# Mutations at the interface of a minibinder with Wag31

The target was Wag31, a cell wall synthesis protein from Pseudonocardiaceae. Its binding site comprised two helical segments and their adjoining loops, with histidines on one side and a leucine beside acidic residues on the other.

Target sequence: MALTADEVRNTDFPDSGFGRRGYAKQEVDTLLDRVVRTLSDEDDLTAAEVHHVQFGRPPIGKRGYDEKTVDEFLDRVEDTLLNRTGVTRGAHQVPAARDDSPTVTDAAPVGESVPQRADL

Starting minibinder, 64 residues: SPEEKMREFAERARKLLPEFARKSAEFLEKQIKMGLSIEQIAENTRNEPEVLRRQLLRIAEEVQ

Folding the sequences together gives this model.
């Protein structure tokens, strides 16, 4: 089921349960702010970034958000973003004749061999 | 000792890299199960490390 920006903005997470620290609330909130903006076409958070996200723990003596509830919600976010790719790209009539390819992302400086497209 | 600390760092770093790759494979598997096209998968993986991304896209082409 696709999420809307309003649904994300209005989502509440319970605090972590007894004996569990949970996820740092500021880090989760920061990601959700990006989700809201992305669903409003004001940011470019990707499903991959959501899939790989890692949250820190709250300060000692503080409880974070419940991990299971956050994880389940982010799973819905990821699905929503994945489904948008088909709609966003399919609705865009930009000719796909650009062979610039998404070979190089700004996040691909792993190792020295970043194969750049044919311009080399 | 410094050598022990460097060895611990390298070992922990290697665990992170394989785990990241495993999550990337899970991410690709999910997209194939959803029926996404190779173009959609390429777009969804644009932020992945380049070497891993190339391997993921080749696998996706072979499985479709």
């Amino acid at each position: 089921m696709a999420l809307t920006a309003d649904e994300v903005r209005n989502t509440d997470f319970p605090d972590s349960g007894f004996g569990r620290r949970g996820y740092a609330k500021q880090e989760v909130d920061t990601l959700l702010d990006r989700v809201v903006r992305t669903l409003s076409d004001e940011d470019d958070l990707t499903a991959a970034e959501v899939h790989h996200v890692q949250f820190g723990r709250p300060p000692i003596g503080k409880r974070g958000y419940d991990e299971k509830t956050v994880d389940e919600f982010l799973d819905r976010v990821e699905d929503t973003l994945l489904n948008r790719t088909g709609v966003t790209r399919g609705a865009h009539q930009v000719p796909a004749a650009r062979d610039d390819s998404p070979t190089v992302t700004d996040a691909a400086p792993v190792g020295e061999s970043v194969p750049q497209r044919a311009d080399l | 000792s410094p050598e022990e600390k460097m060895r611990e760092f390298a070992e922990r770093a290697r665990k992170l890299l394989p785990e990241f790759a495993r999550k990337s494979a899970e991410f690709l598997e999910k997209q194939i199960k959803m029926g996404l096209s190779i173009e959609q998968i390429a777009e969804n993986t644009r932020n992945e490390p380049e070497v891993l991304r190339r391997q993921l896209l080749r696998i996706a082409e072979e499985v479709q």

All structures and binding effects were computed, and none was measured experimentally. Each candidate was compared with the baseline, the best design up to that point, and its mutations were carried forward only where stated.

## The surface from target T46 to H52

The N47V candidate ranked worse than the starting design. Binder N47, on helix 2, had only grazed target T46 and E49, and the mutant could not be placed reliably. Such marginal contacts did not explain the loss.

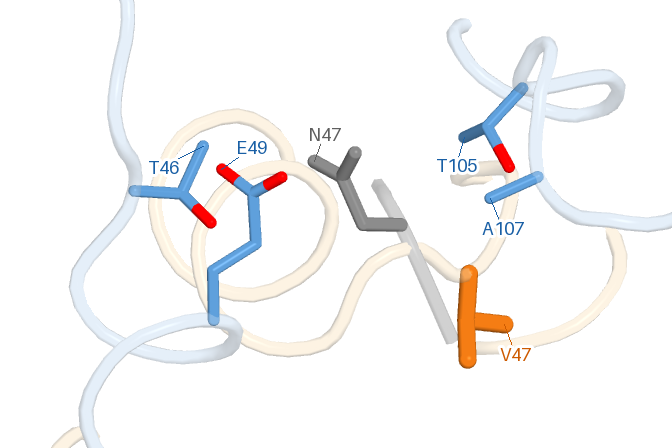
N47V overlaid on the earlier pose, with the old side chain gray, the new one orange and target residues, including T46 and E49, blue. Each close-up shows one of several predicted models, with close polar atoms joined by dashes; the text counts only contacts that most of the models share.

F20T/R53Y ranked far better and became the baseline. On binder helix 1, F20 had rested against target H52, which threonine scarcely reached, while position 53 on helix 2 had no stable target contact before or after. The binder shifted, bringing its N47 against target T46 and its V51 against target E49 and H52, while its S24 lost a hydrogen bond to H52. The new seating may have supplied the gain, but this comparison could not separate the mutations.

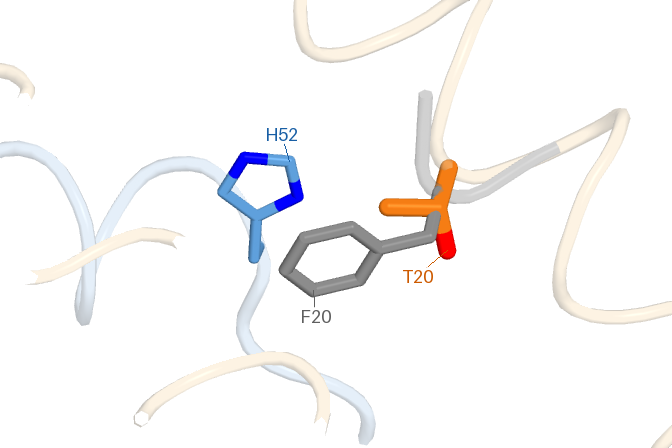
F20T beside target H52.

K23Q/E43P was a far poorer predicted binder. Binder K23 had lain against target H51 and H52 and formed backbone-mediated hydrogen bonds with H51, while binder E43 had contacted target T85. No dependable complex emerged. Either losing the lysine or disrupting helix 2 with proline could have been responsible.

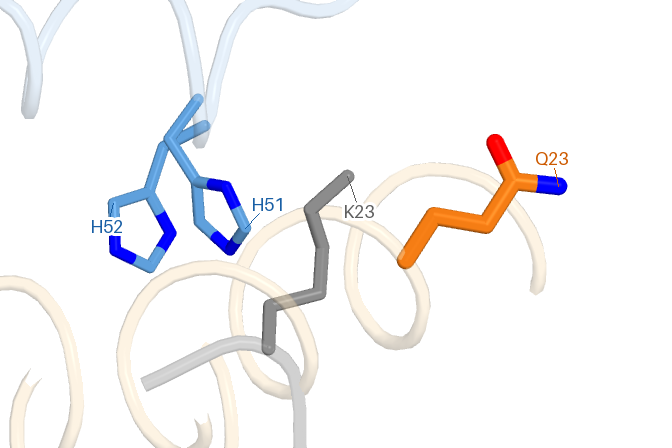
K23Q overlaid on the earlier pose, near target H51 and H52.

N47Q ranked far worse. In this baseline, binder N47 had hydrogen-bonded to target T46. Glutamine kept the amide on a longer side chain, yet the binding mode became uncertain, suggesting that the extra reach fitted poorly in this background.

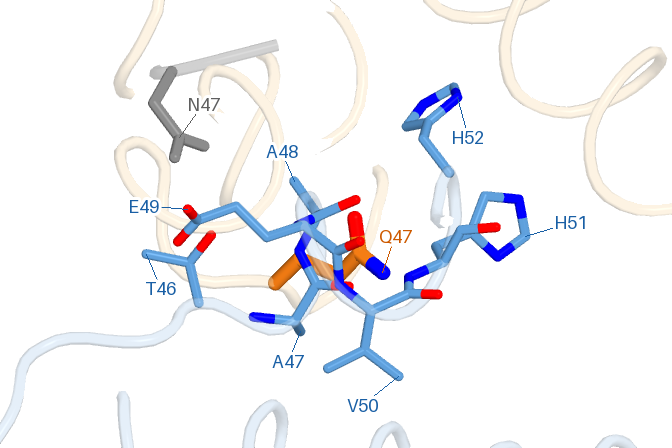
N47Q overlaid on the earlier pose, alongside target T46 through H52.

## Around target L82, T85 and the histidines

K23V/L36Y/E43H/N44G was predicted to be very harmful. Besides binder K23 and E43, it replaced the loop residue L36, which had touched target L82, and N44, which had contacted target L82 and hydrogen-bonded to T85. Both sides of the interface changed and the complex was unresolved, so no single mutation could be blamed.

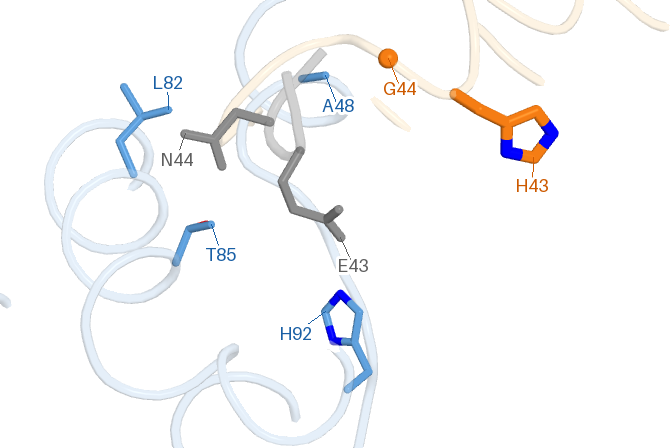
N44G and E43H overlaid on the earlier pose, near target A48, L82 and T85.

The E48S/R58F candidate ranked far worse. On binder helix 2, E48 had hydrogen-bonded to target H52, and R58 had formed a salt bridge with target E27 and a hydrogen bond to the target's Q54 backbone. The mutant had no reliable placement, plausibly because serine was too short and phenylalanine too nonpolar to keep these links.

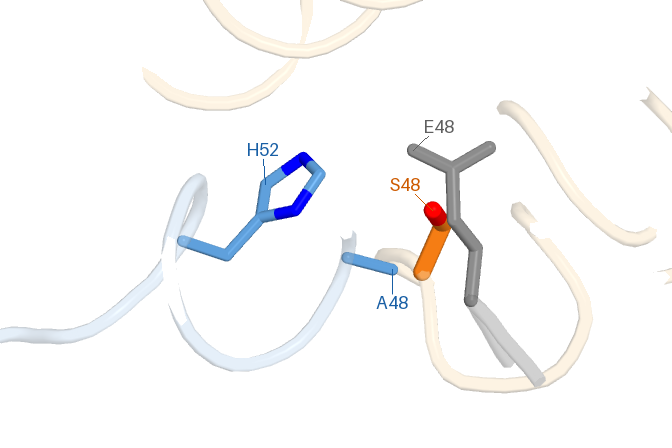
E48S near target A48 and H52.

M34F gave a far poorer predicted binder. Binder M34, on helix 1, had leaned on target L82, and phenylalanine left the complex poorly defined. A rigid ring may not have fitted where flexible methionine did.

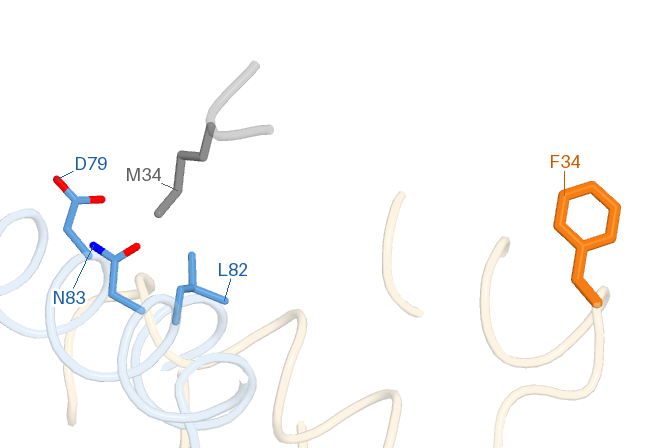
M34F overlaid on the earlier pose, near target D79, L82 and N83.

M34K also ranked far worse. Lysine was flexible but put a charge where methionine had met target L82, and no trustworthy arrangement was found. Together, the substitutions suggested that this position needed both flexibility and nonpolar character.

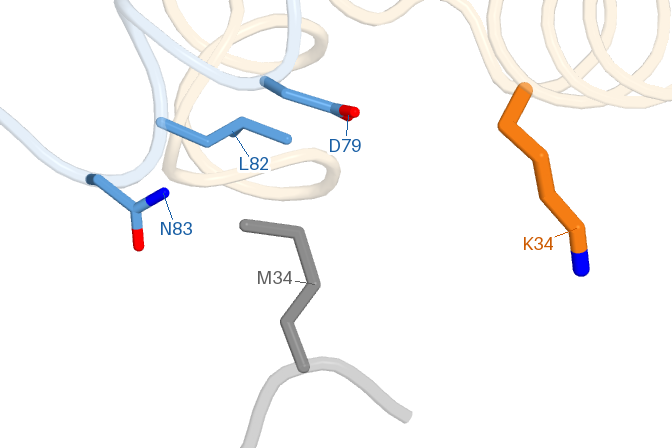
M34K overlaid on the earlier pose, near target D79, L82 and N83.

T20F ranked better and was carried forward. The restored binder ring again lay against target H52, probably covering the imidazole more fully than threonine could. The baseline now differed from the start only by R53Y, which isolated that mutation as helpful, although no direct contact explained why.

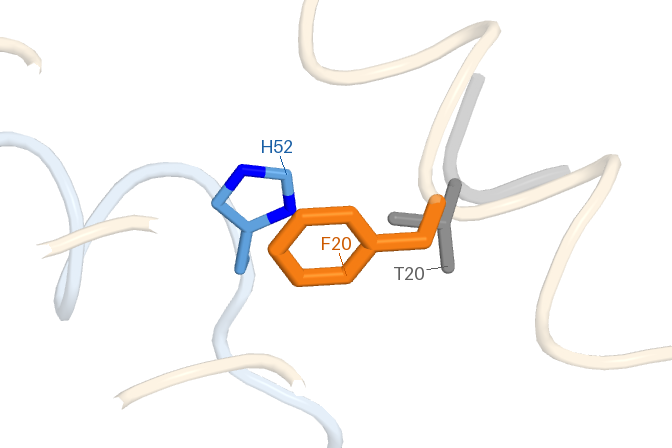
T20F beside target H52.

F27A/N47M was predicted to be very harmful. Binder F27 had bridged both target helices, contacting A47, A48 and H51 on one and E78 and L82 on the other. Alanine removed that ring, methionine removed the amide bonded to target T46, and the binder could no longer be positioned with confidence. Either loss could have mattered.

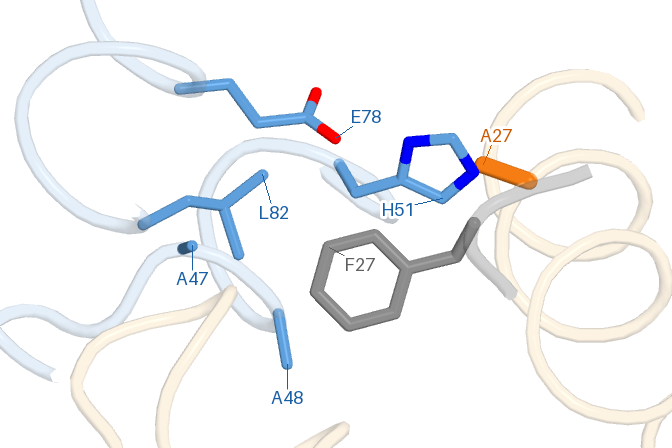
F27A overlaid on the earlier pose, among target A47, A48, H51, E78 and L82.

## Along binder helix 1

F20S/E26N ranked about the same, leaving the baseline unchanged. Binder S20 only brushed target H52, and binder position 26 stayed at the fringe of target H51. The F20 ring therefore seemed dispensable here, unless E26N offset its loss.

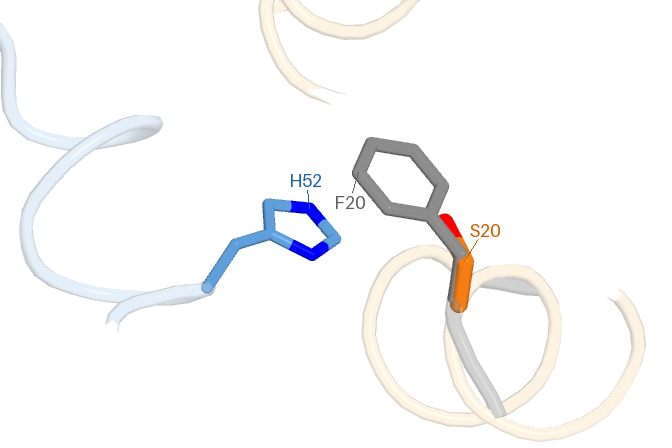
F20S beside target H52, with the old binder overlaid on the new pose.

P18I was predicted to be harmless but brought no gain and was not retained. Neither proline nor isoleucine at this helix 1 position made lasting contact with the target.

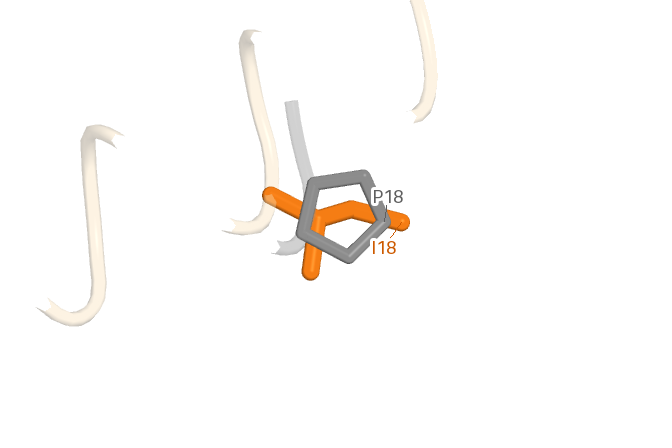
P18I, with no target residue close enough to be drawn.

K30L ranked about level with the baseline and was not kept. Binder K30 had formed salt bridges with target E78 and D79. Leucine lost these but still lay against target E78 and L82, while binder E43 lost contact with target T85. Nonpolar contact apparently could substitute for the charge pairing.

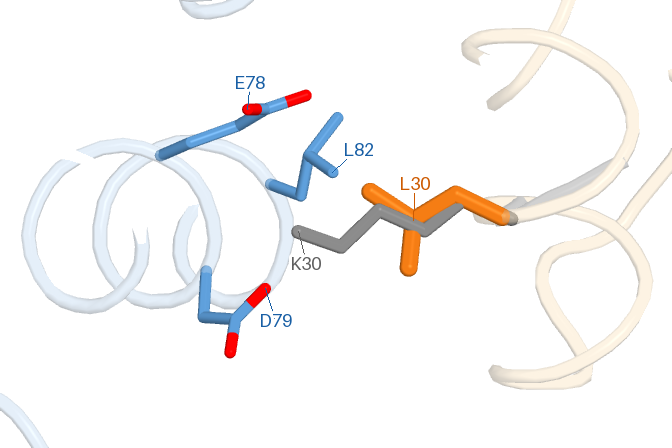
K30L near target E78, D79 and L82, with the old binder overlaid on the new pose.

F20I/F27I/E43Y/N47Y was a far poorer predicted binder. Binder I20 still met target H52, but I27 lacked the ring's contacts with target A47 and L82. Binder Y43 contacted target Q93 instead of T85, and Y47 hydrogen-bonded to target D44 instead of T46. As the binder shifted, its E26 gained a hydrogen bond to target H51, while its K30 and V51 no longer rested on target E78 and E49, respectively. The new peripheral contacts seemingly did not make up for a less well filled center.

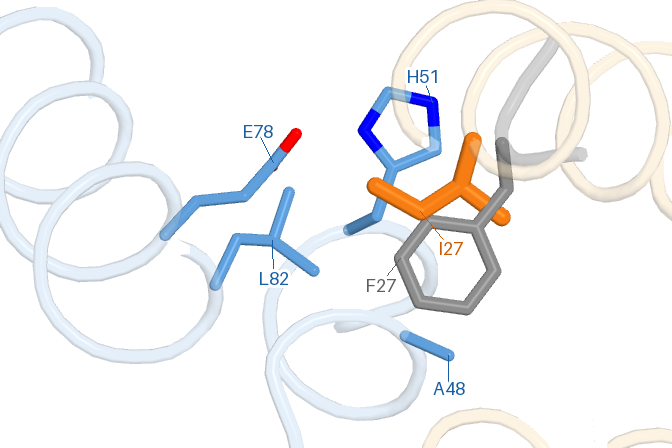
F27I among target A48, H51, E78 and L82, with the old binder overlaid on the new pose.

F20N/F27W/K30Q/V51L ranked far worse. It replaced the binder ring beside target H52, removed the charge facing target E78 and D79, and enlarged binder residues 27 and 51, both already in close contact with the target. Crowding was a possible cause, but the modelled complex was too uncertain to show it.

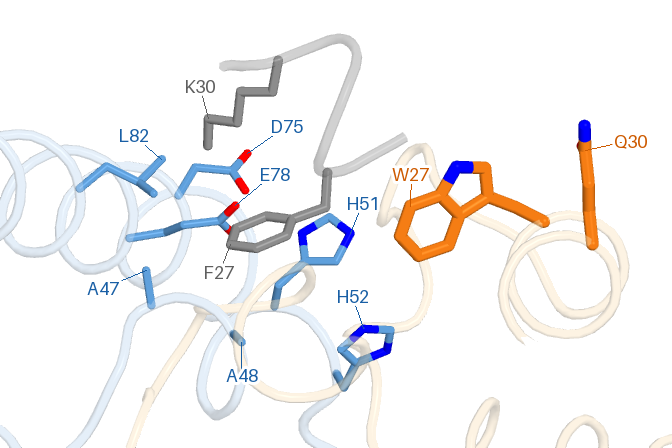
F27W and K30Q overlaid on the earlier pose, near target H51, E78 and L82.

## The rim of the interface and outlying binder positions

F20S/S24T was predicted to be very harmful. Binder S20 lost most of the contact with target H52, position 24 remained marginal to that histidine, and binder K30 gained a salt bridge with target D75. Because F20S had been tolerated alongside E26N, suspicion fell on S24T or the combination. Threonine's branched side chain may have suited the helix poorly, but the contacts did not explain so large a drop.

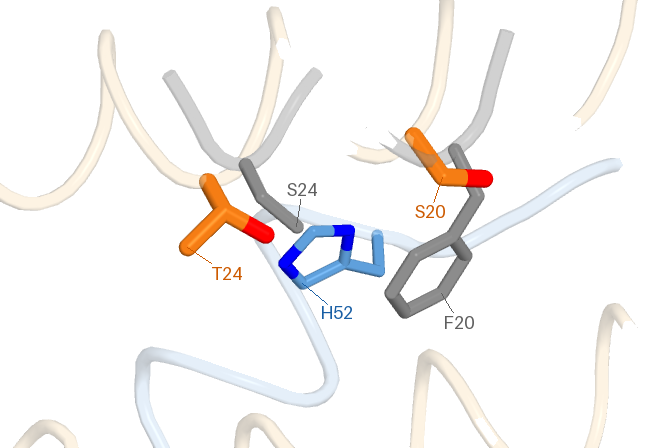
F20S and S24T beside target H52.

L16N/S24T/K30H/N44V ranked far worse. Binder L16 and S24 had only skimmed target Q54 and H52, respectively, whereas K30 had paired with target E78 and D79, and N44 had hydrogen-bonded to target T85. Valine's side chain could not make that bond, but without a credible complex the cause remained open.

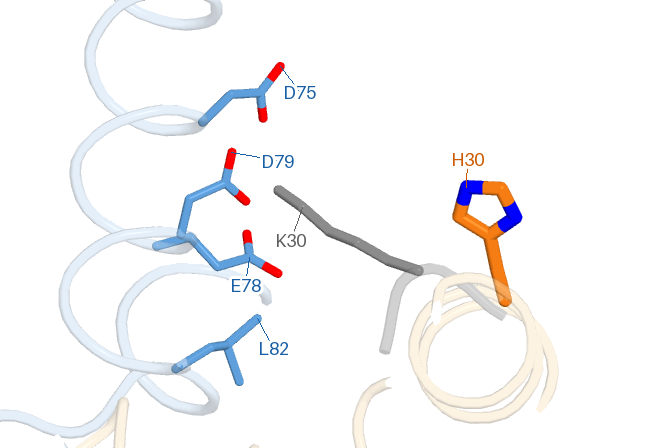
K30H overlaid on the earlier pose, near target D75, E78, D79 and L82.

P18I/S24R/I38K/N47Q was a better predicted binder and became the baseline. Binder positions 18 and 38 still had no persistent target contact, R24 remained marginal to target H52, and Q47 touched target T46 without the earlier hydrogen bond. Elsewhere, binder M34 gained contact with target D79, and binder Q40 with target T85. These additions may have helped, but no individual mutation could be credited. N47Q had been very harmful alone in the T20 baseline, so its effect appeared to depend on the surrounding sequence.

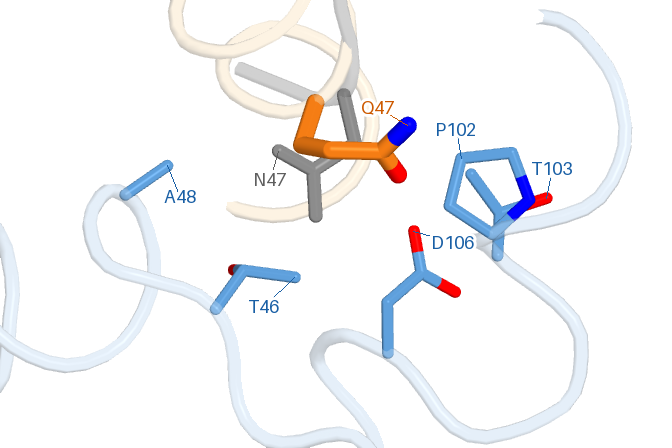
N47Q near target T46 and A48, with the old binder overlaid on the new pose.

P2S ranked about the same and was not adopted. The binder's placement shifted, but neither residue at this position near its N terminus engaged the target steadily.

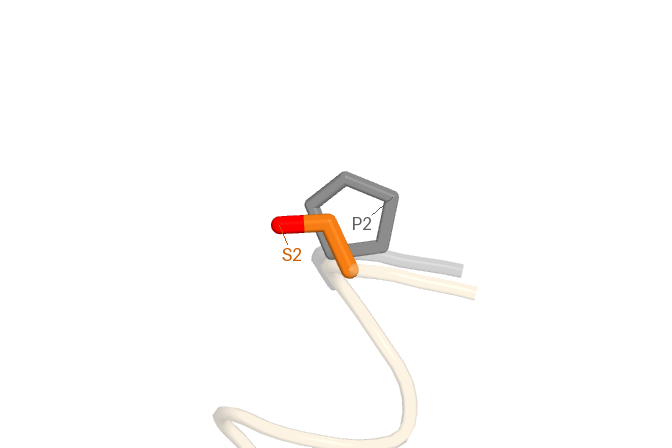
P2S, with no target residue close enough to be drawn.

## The interface as a whole

The best design carried P18I/S24R/I38K/N47Q/R53Y. It ranked far better than the start, and its interface was predicted with confidence.

Final sequence: SPEEKMREFAERARKLLIEFARKRAEFLEKQIKMGLSKEQIAENTRQEPEVLYRQLLRIAEEVQ

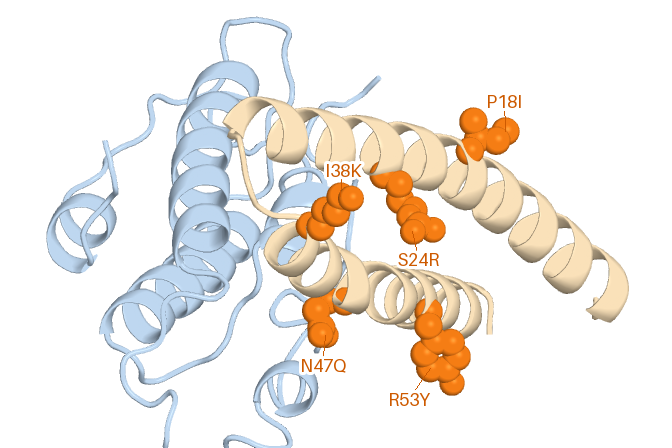
The final complex, with the target pale blue, the binder pale orange and side chains that differ from the start as orange spheres.

The predictions favored a binder spanning the target's H51/H52 and L82/T85 surfaces. On binder helix 1, they favored phenylalanine at 27 between the target helices, lysine at 23 against target H51 and flexible, nonpolar methionine at 34 against target L82. Binder position 20 preferred phenylalanine to threonine, although serine was tolerated in one combination, and position 30 accepted lysine or leucine. On helix 2, the favored design kept polar N44 and E48 for hydrogen bonds to target T85 and H52, compact V51 against target A48, E49 and H52, and tyrosine at 53, which apparently acted indirectly.

The predictions disfavored phenylalanine or lysine at binder position 34 and valine at 47, where glutamine was accepted only alongside other mutations. Every candidate that replaced binder K23, F27, E43, N44 or E48, or introduced S24T, ranked far worse, although those mutations were tested only in combination.